Interviewer: What is the target?

Designer: It is a VapC family toxin from a type II toxin-antitoxin system in Sphingomonas. The binder is a nanobody.

Interviewer: These are the starting sequences, each numbered sequentially, without an antibody numbering scheme.

Target: MIIDTSALVAMFADEPERPRFLLSLSRAQGRLVSAGCWMEFGTVLVRRFGIRTPATVQASFAAALDIQTSPVEERQAAAAALGYATYGRGSGHRACLNFGDCFAYALSKVTGEPLLFKGNDFNHTDLLLAPESAFPR

Nanobody: QVQLVESGGGLVQAGGSLRLSCAASGSTSSIRTMGWYRQAPGKQRDFLAVILRGLPNIYADSVKGRFTISRDNAKNTAYLQMNSLKVEDTAVYYCAADSKDRPDSPYWGQGTQVTVSS

A model of the two together, with the target as the first chain:
Amino acid sequence: MIIDTSALVAMFADEPERPRFLLSLSRAQGRLVSAGCWMEFGTVLVRRFGIRTPATVQASFAAALDIQTSPVEERQAAAAALGYATYGRGSGHRACLNFGDCFAYALSKVTGEPLLFKGNDFNHTDLLLAPESAFPR
Amino acid sequence: QVQLVESGGGLVQAGGSLRLSCAASGSTSSIRTMGWYRQAPGKQRDFLAVILRGLPNIYADSVKGRFTISRDNAKNTAYLQMNSLKVEDTAVYYCAADSKDRPDSPYWGQGTQVTVSS
């Protein structure tokens, strides 16, 4: 299971999607976050929550949810660039991925693992989507 | 808008205890998470604790095991129980709330002074 920044924030901030996302994680065999998404999550903790030392909070949150981080390596950079060319802002595609989305896209693409996210950014991409993220009924 | 008012600060001897309260008013139904922070003279504001409802609460290492954060949703009030207080805990203590109506920054209280004497 690959976790986008949007799902991390939803679970941390007790957003309405949290119970559904926690259920998805409870069924996953692995819980992996791109280092790019992990950095983005840290910036949200600083800006939105006033946490000036986010690494301590991030470590506690990762321990509570059994989350592992993955470094961004050359395979992911290549997948991100191709993903942005196809789905990125300015491509004309309805997915309209931004820079931050490309970290989650790339990790999900190279691992073949489903992506957990909030909102619609990935719904029209070629990724496997976690059931709890895809077009909720 | 959300307003936060801290109370329960004061002078206490080392090894003592205090309980801080943070009463929220205004658009309180928009509040999602609440946390406690402190600022010692000449220092930056430091994170202490945050409530993650349905998950373990998170504490700064410096207070873990001594401080306990809690919330009474019926009263729109967060609490910080501070035990085994040290002189190093002397600071102004602030409450903060994350709210749906202001997603890019927290609401802050005005702070309450805690002074720990030896």

Where does the nanobody sit?

Designer: On a patch of helices and loops. The target's F12, A13, F49, I51, V57, F61 and L65 offer hydrophobic surface, accompanied by the charged D14, E15, R18, R47, R48 and R52. All three CDRs and part of the framework meet it. Every structure and binding outcome here is a computer prediction rather than a measurement.

Interviewer: What does T33L do in CDR1?

Designer: It outperforms the starting design in silico and becomes the running best. Threonine touches only the target's A13, whereas leucine also reaches F12 and F49. A longer, nonpolar side chain probably fills the space beside those rings better.

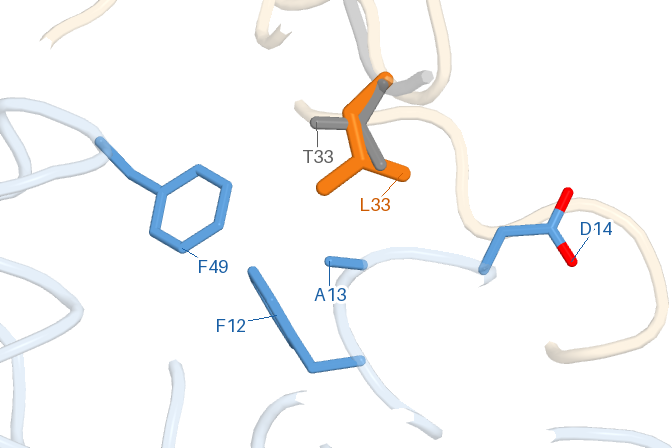
T33L beside target F12, A13, D14 and F49, with the old side chain gray, the new one orange and target residues blue. The close-ups each come from a single predicted structure, whose polar contacts are dashed; the text goes by what most predictions agree on, which may be fewer bonds.

Interviewer: And L52Y, in CDR2?

Designer: That mutant underperforms the running best by a wide margin in silico. Leucine rests against the target's F12, but with tyrosine the model cannot place the nanobody reliably. The ring may be too bulky for the spot. L52 stays.

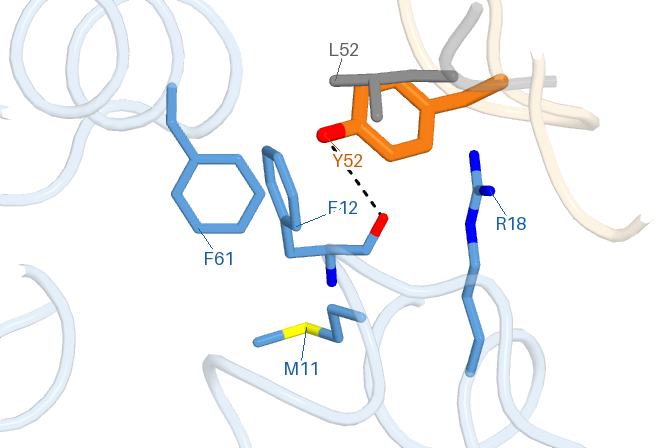
L52Y with target M11, F12, R18 and F61.

Interviewer: What about L52I?

Designer: It also falls far short in silico. Isoleucine still touches target F12. Elsewhere, the nanobody's Y37 and R53 gain packing with target G50 and D14, while its Q44 loses packing with target R52. These shifts don't readily explain so large a drop. Taken with tyrosine, the result suggests a need for leucine's particular shape, since isoleucine is the same size but branches nearer the backbone.

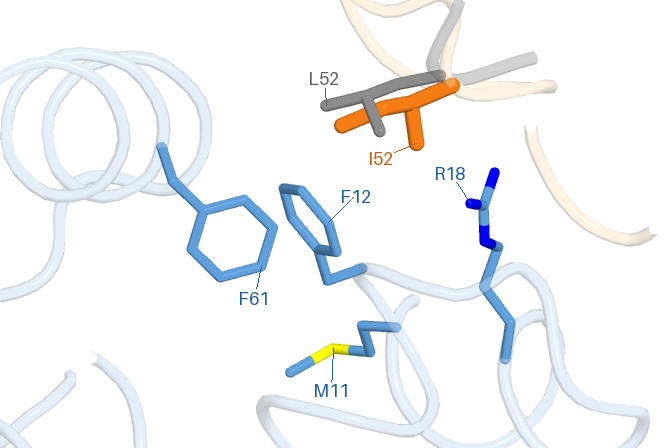
L52I with target M11, F12, R18 and F61.

Interviewer: How does I58K fare, further along CDR2?

Designer: It heavily underperforms in silico. Isoleucine lies against V57 and S60 on a target helix, and lysine leaves no dependable docked arrangement. Putting a charge against this largely nonpolar surface is a plausible cost.

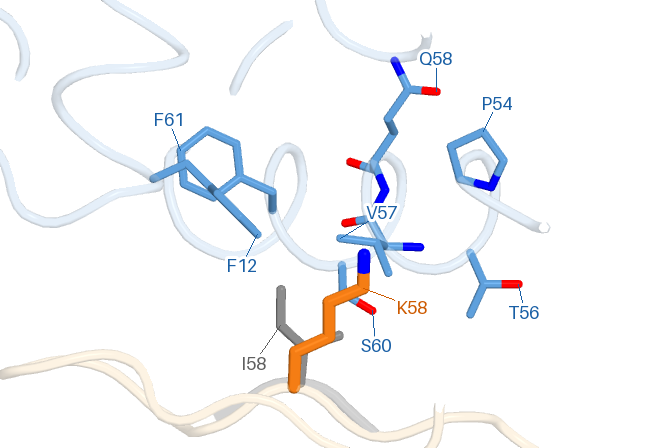
I58K laid onto the earlier design's pose, near target F12, V57, S60 and F61.

Interviewer: What happens with R32W in CDR1?

Designer: The mutant does much worse in silico. In the running best, arginine forms a salt bridge with target E15, though it also sits near the like-charged R48. With tryptophan, the placement of the nanobody becomes uncertain. Lost charge pairing or the rigid ring's bulk could be responsible.

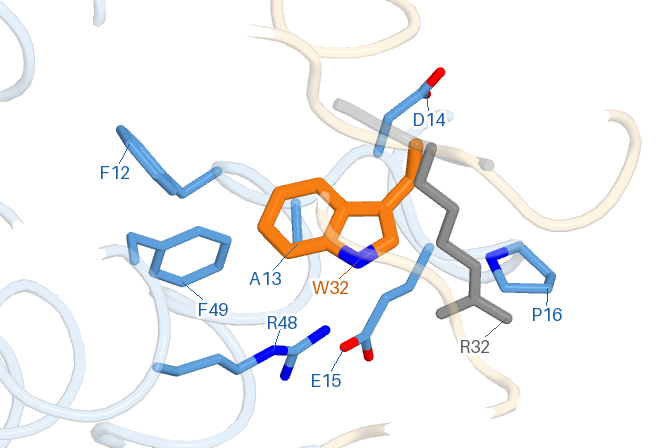
R32W laid onto the earlier design's pose, near target D14, E15, P16 and R48.

Interviewer: And L33M?

Designer: It underperforms in silico, so leucine stays. Methionine keeps the contacts with target F12 and F49 but loses A13. Leucine's branched shape seems to cover this patch more completely than either methionine or the shorter threonine.

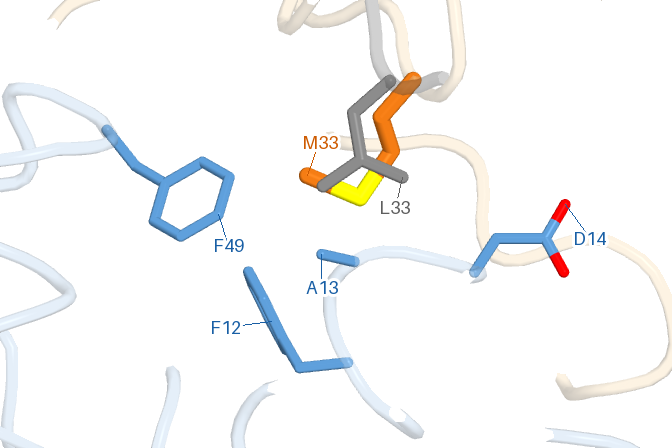
L33M with target F12, A13, D14 and F49.

Interviewer: What does G54D do in CDR2?

Designer: It ties with the running best in silico and isn't kept. Glycine only grazes target R18. Aspartate could in principle pair with that arginine, but it makes no consistent contact with the target.

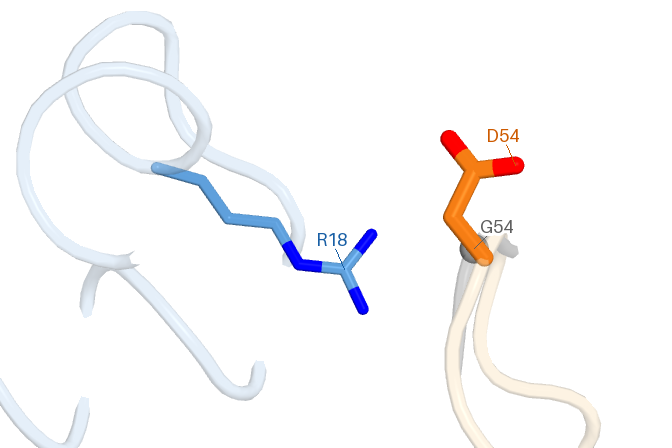
G54D near target R18.

Interviewer: How about I58Y?

Designer: In silico, it underperforms badly. Isoleucine's fit against target V57 and S60 gives way to a complex the model cannot settle on. As lysine and tyrosine both fare poorly, I infer that this helix face suits a compact, nonpolar side chain.

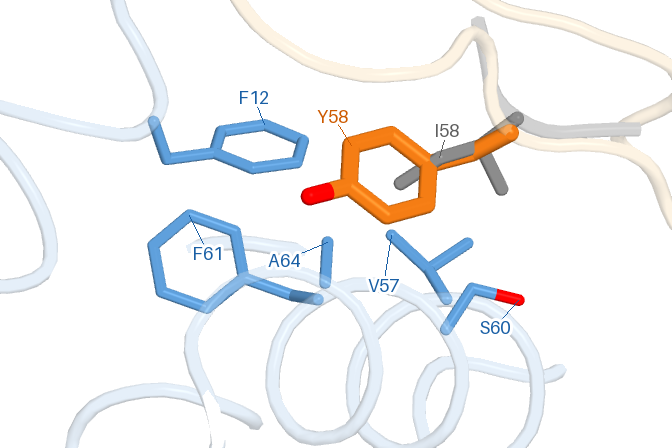
I58Y with target F12, V57, S60, F61 and A64.

Interviewer: What comes of P106L, in CDR3?

Designer: This mutant outperforms the running best in silico and replaces it, now carrying T33L+P106L. Proline only skims the target's R47, R48 and F49, while leucine settles against F49. That ring already meets the nanobody's L33, so covering more of it likely helps.

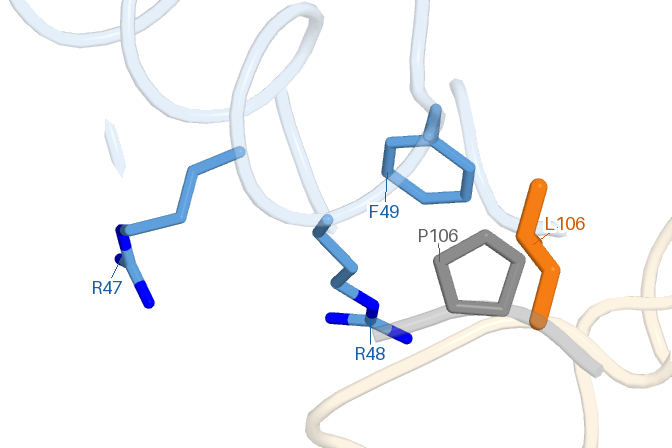
P106L with target R47, R48 and F49.

Interviewer: And its neighbor, with S105Q?

Designer: The result in silico is essentially unchanged. Serine brushes target R48, and the longer glutamine finds no lasting partner. Serine stays.

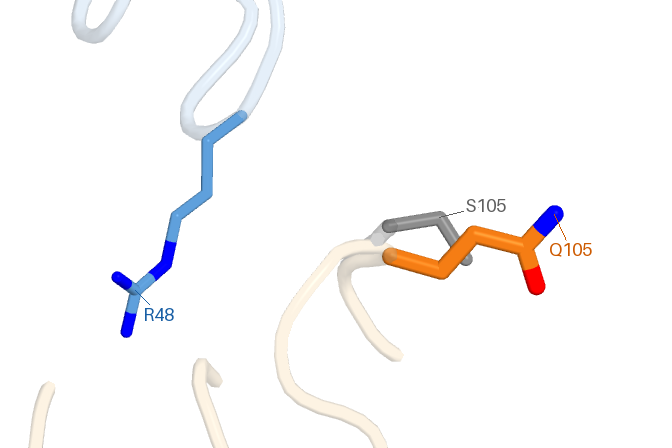
S105Q near target R48.

Interviewer: What does D98H do, also in CDR3?

Designer: It outperforms in silico, making T33L+D98H+P106L the running best. Aspartate forms a salt bridge with target R48 and touches F49, whereas histidine keeps only F49. The nanobody's Y37 gains contact with target G50, and its R32 loses both the E15 contact, salt bridge included, and its closeness to the like-charged R48.

Histidine's ring may suit F49 better than a carboxylate does, and easing the repulsion between arginines may help too. Either way, neither lost salt bridge appears indispensable.

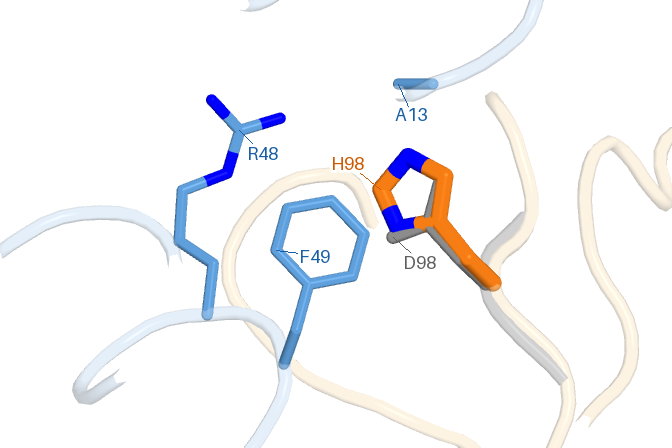
D98H with target A13, R48 and F49.

Interviewer: What if that position changes again, with H98I?

Designer: The mutant underperforms in silico, and histidine stays. Both side chains touch target F49, so the contacts alone don't explain the difference. A flat, polar ring may fit between F49 and the charged R48 better than a branched hydrocarbon.

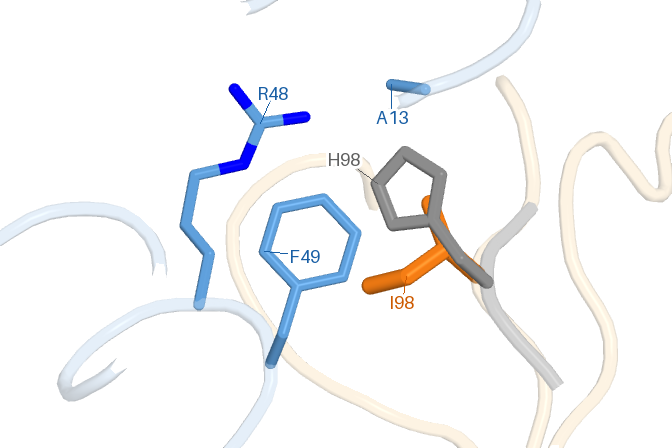
H98I with target A13, R48 and F49.

Interviewer: How does P103E turn out in CDR3?

Designer: It comes out level in silico and isn't adopted. Proline's backbone hydrogen-bonds to target R48, while glutamate makes only glancing contact there, despite its opposite charge. The nanobody's R32 regains contact with target E15 and its Y37 loses target G50, with no evident net effect.

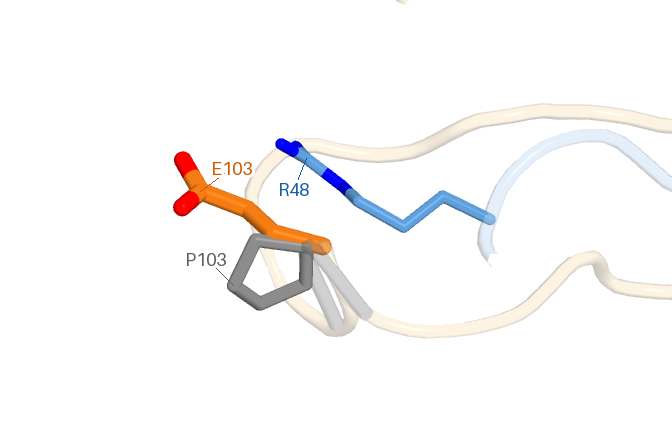
P103E near target R48.

Interviewer: And R53Q, back in CDR2?

Designer: Performance in silico is about the same, so arginine remains. Glutamine gives up the salt bridge with target D14 but preserves the backbone hydrogen bond to target R18, and the nanobody's R32 again touches target E15. The D14 pairing seems to add little to predicted binding.

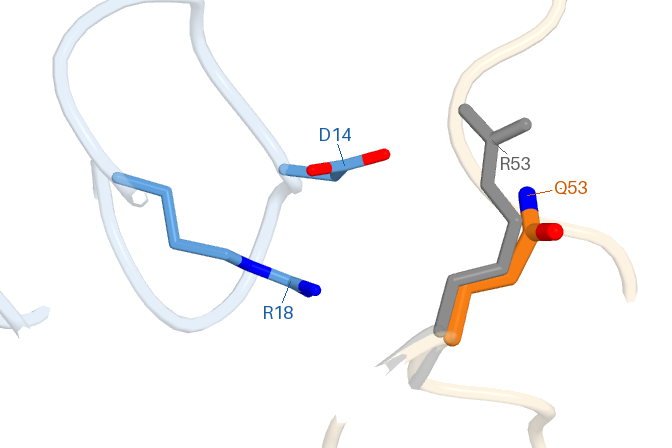
R53Q with target D14 and R18.

Interviewer: What about P103A?

Designer: It matches the running best in silico without displacing it. Alanine retains the backbone hydrogen bond to target R48. With proline, glutamate and alanine faring alike, the side chain here appears to matter little.

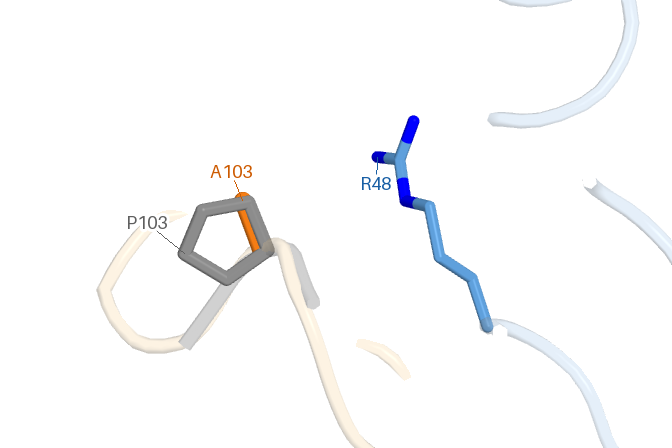
P103A near target R48.

Interviewer: What does S105T change?

Designer: There is no real difference in silico, and serine is retained. Threonine, like serine, just brushes target R48, while the nanobody's R32 picks up contact with target E15. Position 105 looks like a tolerant edge of the interface.

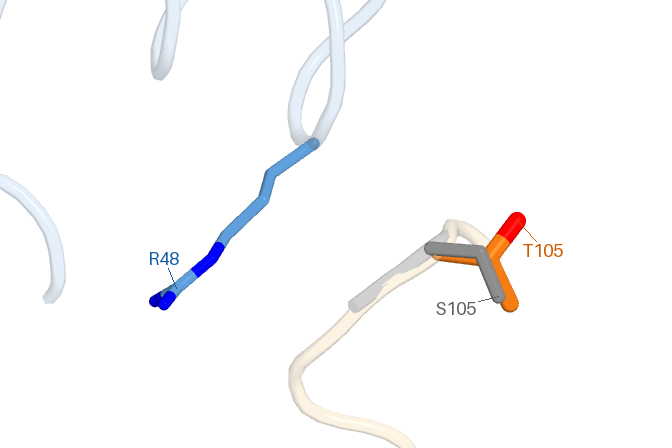
S105T near target R48.

Interviewer: And Y59G, beside the nanobody's I58?

Designer: That substitution underperforms in silico and is dropped. Tyrosine and glycine both make only marginal contact with target T56, so the contacts offer no explanation. Tyrosine may support the nanobody's own structure, and a flexible glycine could loosen the strand carrying I58.

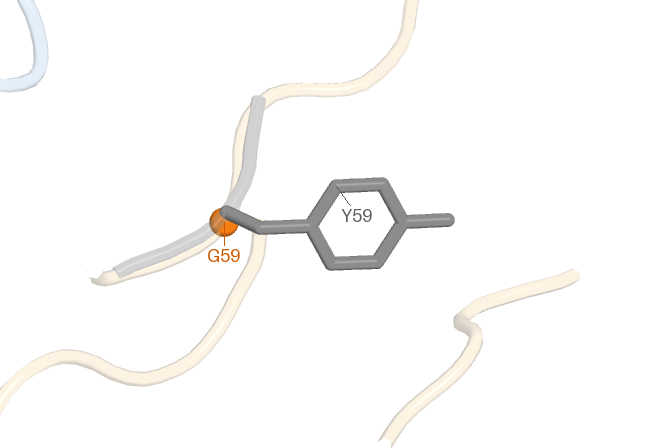
Y59G, with no target residue close enough to be drawn.

Interviewer: Which design is best overall?

Designer: T33L+D98H+P106L. It far outperforms the starting design in silico, and its interface is predicted with confidence.

Its sequence is: QVQLVESGGGLVQAGGSLRLSCAASGSTSSIRLMGWYRQAPGKQRDFLAVILRGLPNIYADSVKGRFTISRDNAKNTAYLQMNSLKVEDTAVYYCAAHSKDRPDSLYWGQGTQVTVSS

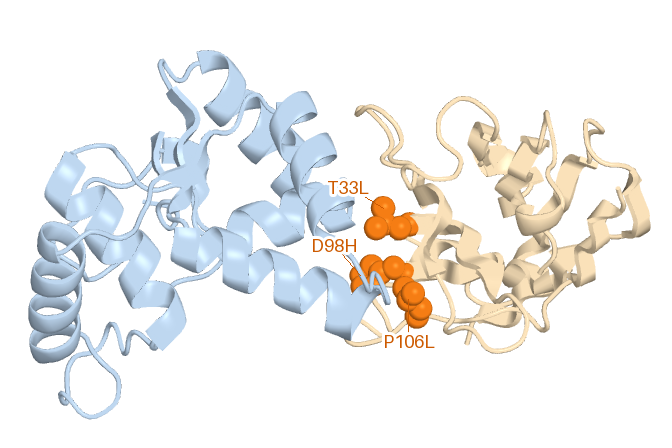
The final complex, with the target pale blue, the nanobody pale orange and side chains that differ from the start as orange spheres.

Interviewer: So what does this target want from a binder?

Designer: The predictions favor close coverage of its phenylalanines. All three retained substitutions touch target F49: leucine at nanobody position 33, which also reaches F12 and A13, histidine at 98 and leucine at 106. They also favor leucine at 52 against target F12 and F61, and isoleucine at 58 against target V57, S60 and F61.

Other modelled contacts are not tested by substitution. The nanobody's Y37 hydrogen-bonds to the backbone of target F49, and its Q44 to target R52. Its F47 meets target I51 and V57, while its L55 and P56 cover target L22, L65 and A64.

The predictions argue against tyrosine or isoleucine at nanobody position 52, lysine or tyrosine at 58, tryptophan at 32 and glycine at 59, and less strongly than for 32, 52 and 58, against methionine at 33 or isoleucine at 98. Positions 53, 54, 103 and 105 tolerate the substitutions tried, but acidic side chains added near the target's arginines bring no predicted gain. Here, a well-fitted shape against the hydrophobic patch appears to count for more than charge pairing.